User: An exposed tyrosine sits on a strand at this site, with several arginines nearby. The target is a proteinase inhibitor I42 chagasin domain-containing protein from an Acidobacteriota bacterium.

Target: MSGASPSLVALLLLVSCATSPIDPRTVRLDAEFTLAPGQTAQVEGGGLRVTFYGVSADSRCPTGVTCVWEGDAVVVLAVRPSGSAASRSELHTSGRYPAEAEVGGYRVRLAYLAPLPRADAAPTPAEYRATLLVLRK

Starting minibinder, 73 residues: GYIKRLKDGLKYFEPNENNREIYEKMLKKVREVIKSSDDEEDYEKAKKLAKELVKEFGLDEDGLDFMLYWISQ

The two are predicted to dock like this:
Amino acid sequence: MSGASPSLVALLLLVSCATSPIDPRTVRLDAEFTLAPGQTAQVEGGGLRVTFYGVSADSRCPTGVTCVWEGDAVVVLAVRPSGSAASRSELHTSGRYPAEAEVGGYRVRLAYLAPLPRADAAPTPAEYRATLLVLRK
Amino acid sequence: GYIKRLKDGLKYFEPNENNREIYEKMLKKVREVIKSSDDEEDYEKAKKLAKELVKEFGLDEDGLDFMLYWISQ
Repeated sequence: MSGASPSLVALLLLVSCATSPIDPRTVRLDAEFTLAPGQTAQVEGGGLRVTFYGVSADSRCPTGVTCVWEGDAVVVLAVRPSGSAASRSELHTSGRYPAEAEVGGYRVRLAYLAPLPRADAAPTPAEYRATLLVLRK
Repeated sequence: GYIKRLKDGLKYFEPNENNREIYEKMLKKVREVIKSSDDEEDYEKAKKLAKELVKEFGLDEDGLDFMLYWISQ
């Protein structure tokens, strides 16, 4: 005689089906992640939060255009170590300028910024996506 | 104006199935202020509204800081 019993343990594990819209995304160290403006990432372990604010300047060479150099864009981040106030970091897409900041024992690096400008228009503020990487110092 | 900038900034909370109700309530409140206000160029009024949204809807410190950044642009 075999009784098939439904697992009540699995039902108990589904107590919370929704995430708070306020909670940041959790990201891993040493792995790229992408933010839209206003999104916050929290590094696993809770030691650092990163919020993408926007792009303060974008002079990158547009798609389909021949330029003498690649250009540069400035990505504005707020970076908050656990237990501290946020600091603002400005990271550049060009190798001519800093693409990395050290904050709270971490290194925050801009891996790339999408999209490139089109020949006839810069991206709108909402279109930007910043791909970032967080490393331990 | 500043209150209209605040409205535009709410879309960065990325409405989805989990946060749609909160997003829609925040948006409704801001639209009512825009309709009832003759002074959308009042930065302090926009800042006060942002703080009220944080308090009423349980937004966190990083969300408030982003809204204040956005309306200051």

How do they meet?

Model: Every structure here is computed, and every verdict on binding comes from a prediction rather than a measurement. Binder helix 4 sets F66 and Y69 against that tyrosine, target Y53. Binder D60, E61, D62 and D65 form salt bridges in the patch around target R49 and R80, while helix 2 lies against target P21. Each step changes the best binder so far, called the reference, and is compared with it.

User: What do E14F, N18D and Y69W do?

Model: Loop residue E14 grazes target Q39, N18 in helix 2 touches target A18, and Y69 lies against target Y53 and R88. The step is computed to be neutral, so the reference stays. F14 reaches target P21, D18 has no lasting contact, and W69 meets target Y53 and G54, suggesting that another aromatic ring fits there.

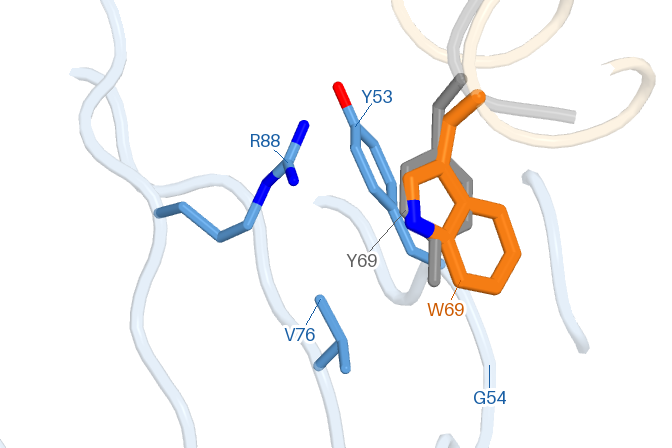
Y69W near target Y53, G54, V76 and R88, with the old side chain gray, the new one orange and target residues blue. Each close-up shows one of several predicted models, with close polar atoms joined by dashes; some don't hold up in repeat predictions, and the text doesn't count them.

User: And G58I, L59I and D60N?

Model: All three loop residues touch target I22, G58 only faintly, and D60 pairs with target R49. The combination is computed to be unfavorable and is dropped. No reliable pose emerges; losing the charge or the flexible glycine may be responsible.

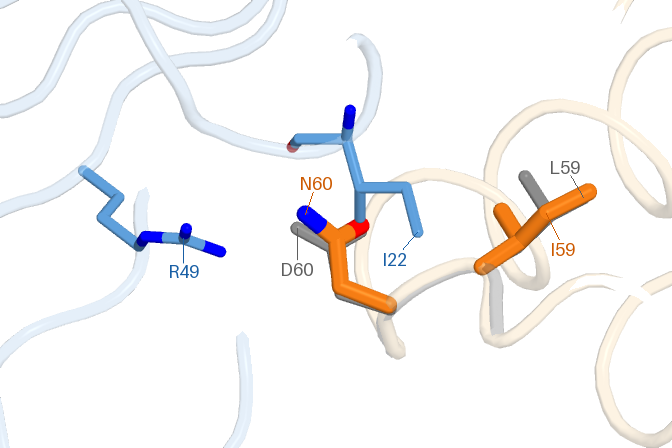
D60N and L59I overlaid on the reference pose, by target I22 and R49.

User: What about N18Y, D65E and F66R?

Model: N18 contacts target A18, D65 pairs with target R80, and F66 covers target P37, G38 and Y53. These changes are computed to be strongly unfavorable, leaving the binder's placement uncertain. Plausibly, arginine packs less well than the ring and is repelled by the target's own arginines.

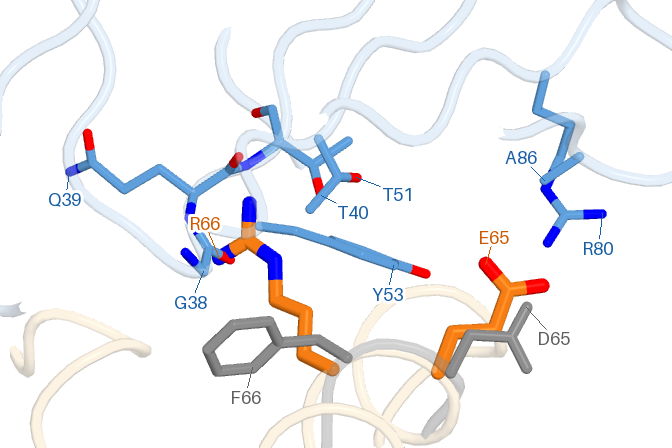
F66R and D65E overlaid on the reference pose, near target G38, Y53 and R80.

User: How do Y12N, N18F, D60H and E61L fare?

Model: Y12 in helix 1 rests on target P37 and A126, N18 on target A18, D60 on target I22 and R49, and E61 on target R80. Together the changes are computed to be very unfavorable. The pose is unresolved, perhaps because aromatic packing and acidic partners disappear at once.

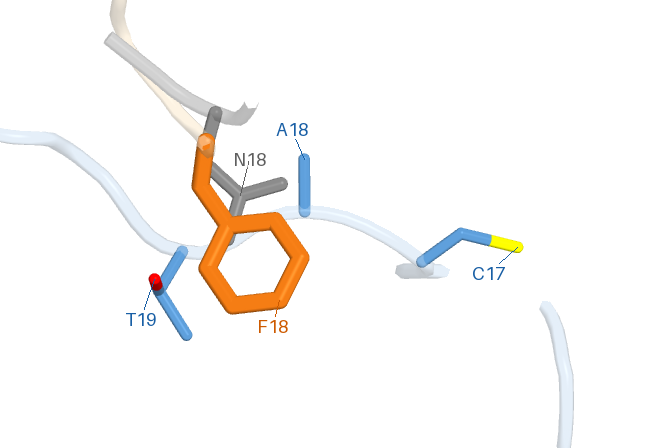
N18F overlaid on the reference pose, beside target C17, A18 and T19.

User: Suppose the changes are I22V, Y43E and F66Y?

Model: Binder I22 in helix 2 touches target P21, Y43 in helix 3 has no lasting contact, and F66 covers target P37, G38 and Y53. This step is computed to be favorable and becomes the reference. V22 and Y66 keep those partners, and E43 stays clear. Elsewhere, binder F13 settles on target G38 and Q39, and E14 pairs with target R129. Those contacts may explain the gain, but no single change can be credited.

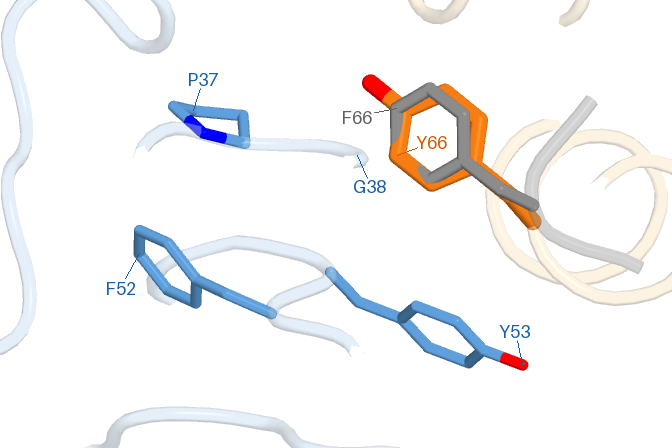
F66Y with target P37, G38, F52 and Y53.

User: What follows from F57V, E61Q and Y69R?

Model: F57 in helix 3 skims target P21, E61 pairs with target R80, and Y69 lies on target Y53, V76 and R88. Computed to be strongly unfavorable, the variant has no dependable pose. Removing an acid and adding arginine probably suits this positively charged surface poorly.

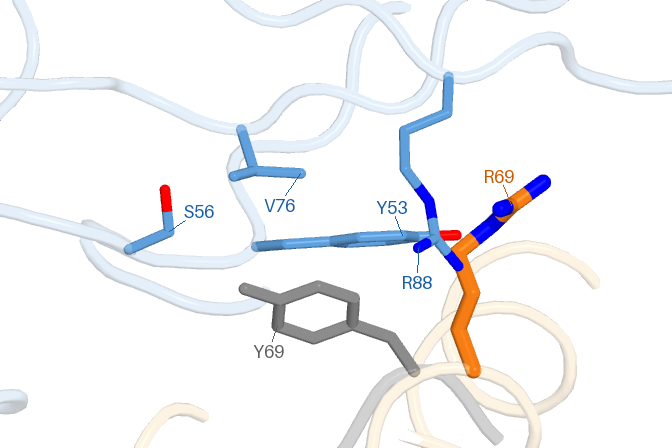
Y69R overlaid on the reference pose, near target Y53, V76 and R88.

User: And Y66E alone?

Model: Y66 spans target P37, G38 and Y53. Glutamate there is computed to be highly unfavorable, with no trustworthy placement. This patch likely needs a broad ring against its proline, backbone and tyrosine, and burying a charge would be costly.

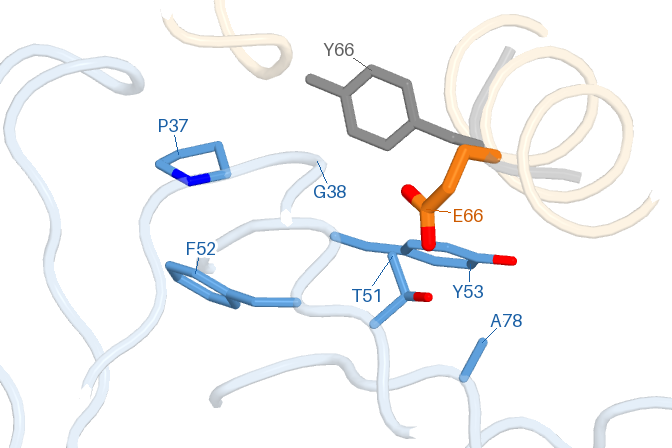
Y66E overlaid on the reference pose, by target P37, G38 and Y53.

User: What does F13V do?

Model: F13, in the loop after helix 1, presses on target G38 and Q39. The change is computed to be strongly favorable and is carried forward. V13 only brushes target P37 and G38, so added contact is not the explanation. The smaller side chain may relieve crowding.

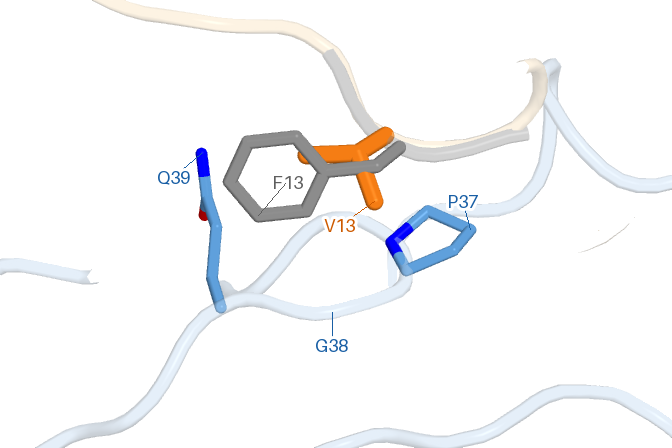
F13V beside target P37, G38 and Q39.

User: How about Y12R, N19I, D62V and D65E?

Model: Y12 now rests on target P125 and A126, and N19 in helix 2 touches target P21 and hydrogen-bonds to its backbone. D62 bridges target R49 and R80, while D65 pairs with the latter. The set is computed to be very unfavorable and its pose is doubtful. Losing the acid between the arginines is one likely cost.

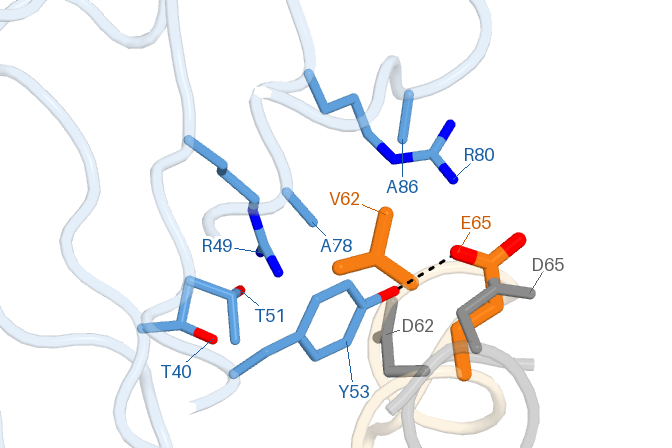
D62V and D65E near target T40, R49, Y53 and R80.

User: And N19E, V30A and E41S?

Model: N19 hydrogen-bonds to target P21, whereas V30 in helix 2 and loop residue E41 lack stable target contacts. This step is computed to be strongly unfavorable, without a credible pose. The cause could be the lost hydrogen bond or a less stable binder fold.

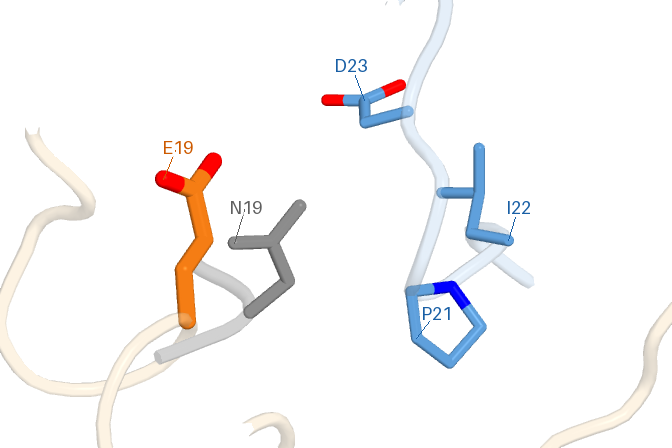
N19E overlaid on the reference pose, by target P21, I22 and D23.

User: What about E14D, N19E, D38G and G63L?

Model: E14 pairs with target R129, N19 holds target P21, loop residue D38 has no regular partner, and G63 in helix 4 grazes target I22. The result is computed to be favorable, and all four changes enter the reference. D14 keeps the salt bridge, E19 lies on target I22, and L63 lightly meets target I22 and G38. Binder G58 gains a backbone hydrogen bond to target S20, and Y66 gains packing against target P37. N19E is thus tolerated in this company, so it need not explain the previous loss.

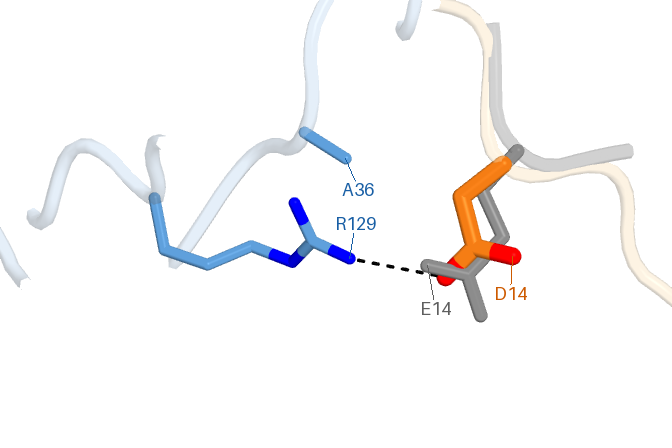
E14D with target A36 and R129.

User: What happens with V13R, D60T and D62W?

Model: V13 brushes target P37 and G38, D60 pairs with target R49, and D62 contacts target T40, R49 and R80. Replacing them is computed to be highly unfavorable. No clear pose remains, possibly because target R49 loses its acidic partners.

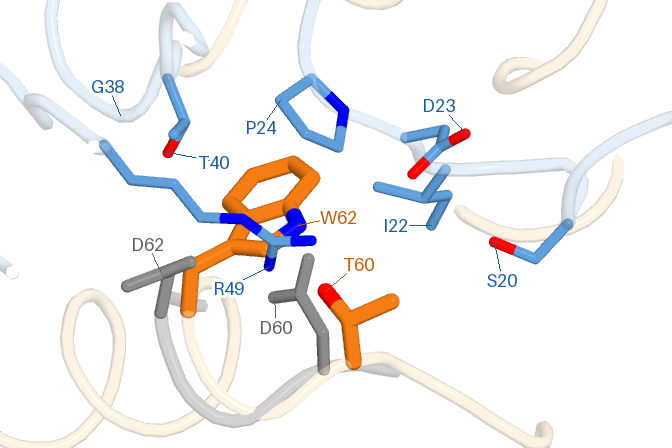
D62W and D60T near target I22, T40 and R49.

User: And Y12F?

Model: Y12 sits against target P125 and A126. Removing its hydroxyl is computed to be neutral, so tyrosine stays. F12 makes the same contacts, suggesting that the ring does the work.

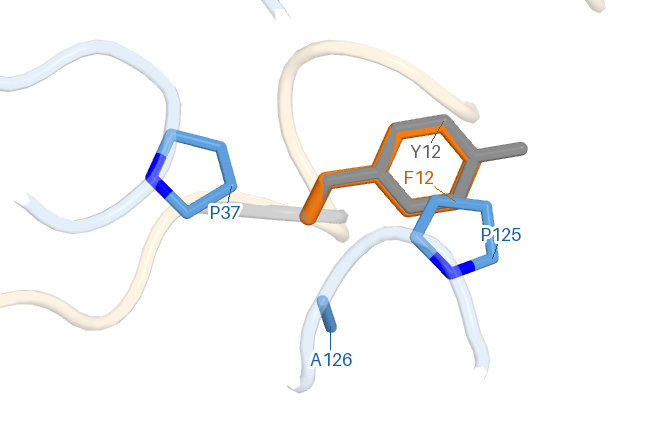
Y12F beside target P37, P125 and A126.

User: What of V33A?

Model: V33 in helix 2 has no persistent target contact. The change is computed to make little difference and is not kept. Alanine also stays off the interface, and the fold apparently tolerates it.

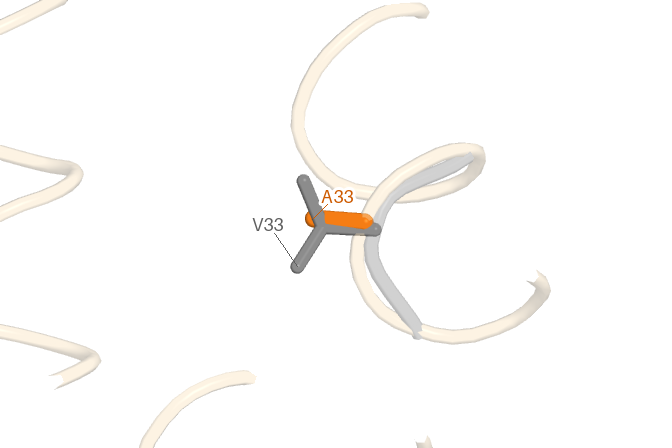
V33A, with no target residue near enough to draw.

User: And V22I?

Model: Binder V22 touches target P21. Restoring isoleucine is computed to be neutral, and valine remains. The contact persists, so either branched side chain seems adequate against the proline ring.

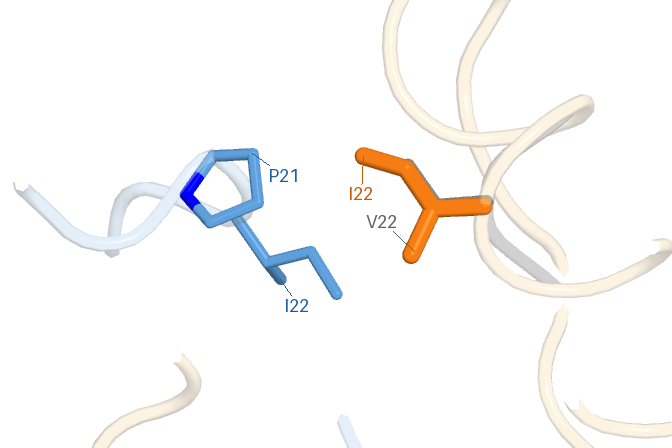
Binder V22I beside target P21 and I22.

User: How do D14E, E19V, F57L and Y66M fare?

Model: D14 pairs with target R129, E19 touches target I22, F57 skims target P21, and Y66 covers target P37, G38 and Y53. The step is computed to be strongly unfavorable, and the binder shifts. V19 keeps its partner and L57 reaches target L12 and V15, but E14 loses the salt bridge and M66 leaves target P37. Binder Y12, Y23 and G58 lose target A126, I22 and S20, respectively. Since E14 forms that bridge in an earlier reference, the missing ring or the change at 57 may drive the shift.

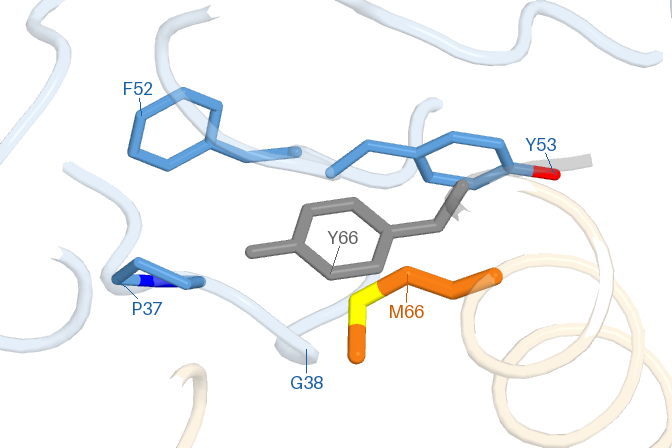
Y66M with target P37, G38, F52 and Y53.

User: What about D14L, L59K and L63Y?

Model: D14 pairs with target R129, L59 rests on target I22, and L63 grazes target I22 and G38. This trio is computed to be very unfavorable. L14 and Y63 make only glancing contacts, K59 has no stable one, and binder E19, V22 and Y23 release the target's P21–I22 segment. Losing both the salt bridge and this nonpolar packing probably accounts for it.

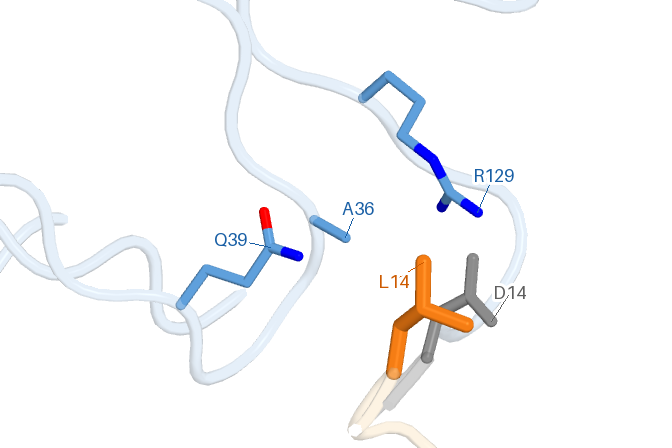
D14L near target A36, Q39 and R129.

User: And Y12I, V13A, E19Q and E61L?

Model: Y12 meets target P125 and A126, V13 brushes target P37 and G38, E19 touches target I22, and E61 pairs with target R80. The outcome is computed to be strongly unfavorable. I12 adds target P37, A13 keeps its light contacts, Q19 hydrogen-bonds to the backbone of target D23, and D14 gains contacts with target A36, P37 and Q39. However, L61 cannot form the salt bridge, G58 loses target S20, and Y66 loses target P37. These losses apparently outweigh the additions.

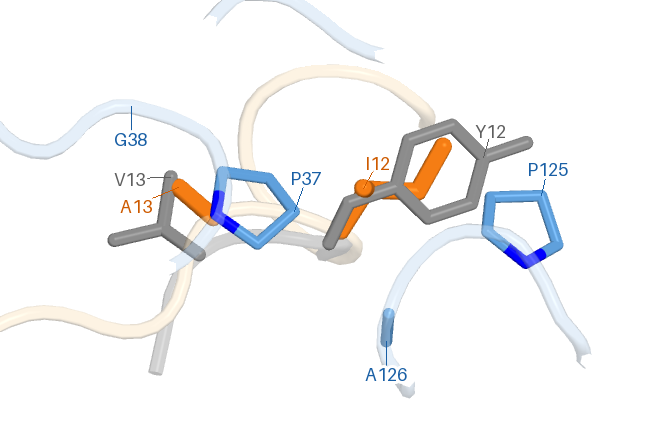
Y12I and V13A by target P37, G38, P125 and A126.

User: What do D14N, E61D, D62G and L63A do?

Model: D14 pairs with target R129, E61 with target R80, and D62 with target R49 and R80, while L63 grazes target I22 and G38. The changes are computed to be highly unfavorable, with no settled pose. Lost negative charge is a likely cause, and glycine may also loosen helix 4.

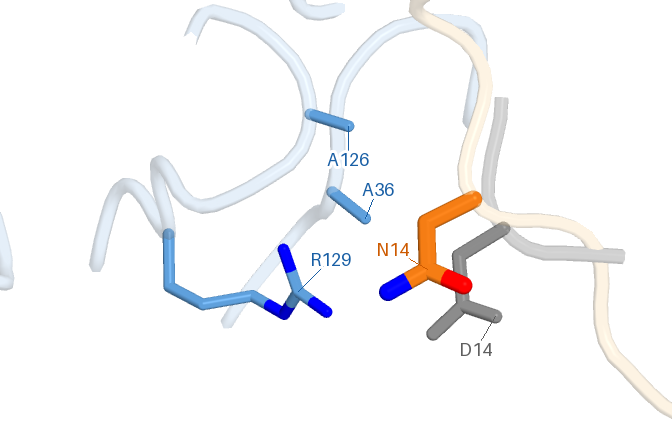
D14N near target A36, A126 and R129.

User: Which design is best overall?

Model: It carries F13V, E14D, N19E, I22V, D38G, Y43E, G63L and F66Y. It is computed to be far more favorable than the start, with a confidently predicted interface.

Its sequence: GYIKRLKDGLKYVDPNENEREVYEKMLKKVREVIKSSGDEEDEEKAKKLAKELVKEFGLDEDLLDYMLYWISQ

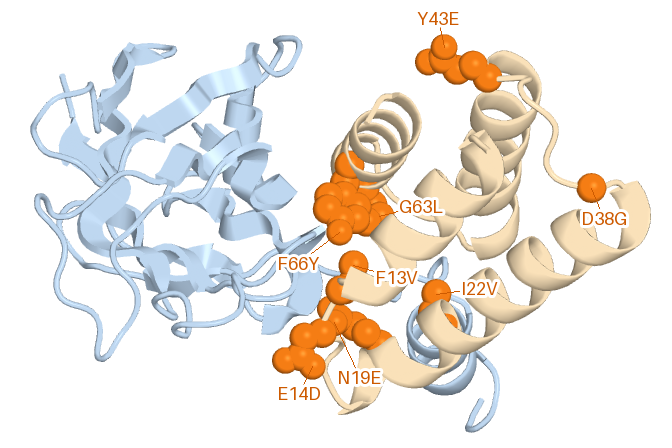
The final complex, with the target pale blue, the binder pale orange and side chains that differ from the start as orange spheres.

User: What does this target want from a binder?

Model: The predictions favor aromatic rings at binder positions 66 and 69 around target Y53, and acids at 60, 61, 62 and 65 facing target R49 and R80, with another at 14 for target R129. They also favor packing on target P21 and I22, supplied by valine or isoleucine at binder 22, tyrosine at 23 and leucine at 59. Either tyrosine or phenylalanine serves at binder 12, against target P125 and A126.

The clearest preferences come from single changes: valine over bulky phenylalanine at 13, and tyrosine over glutamate at 66. Grouped changes argue, less directly, against stripping the acidic cluster or putting arginine or lysine where the binder has aromatic or nonpolar contacts.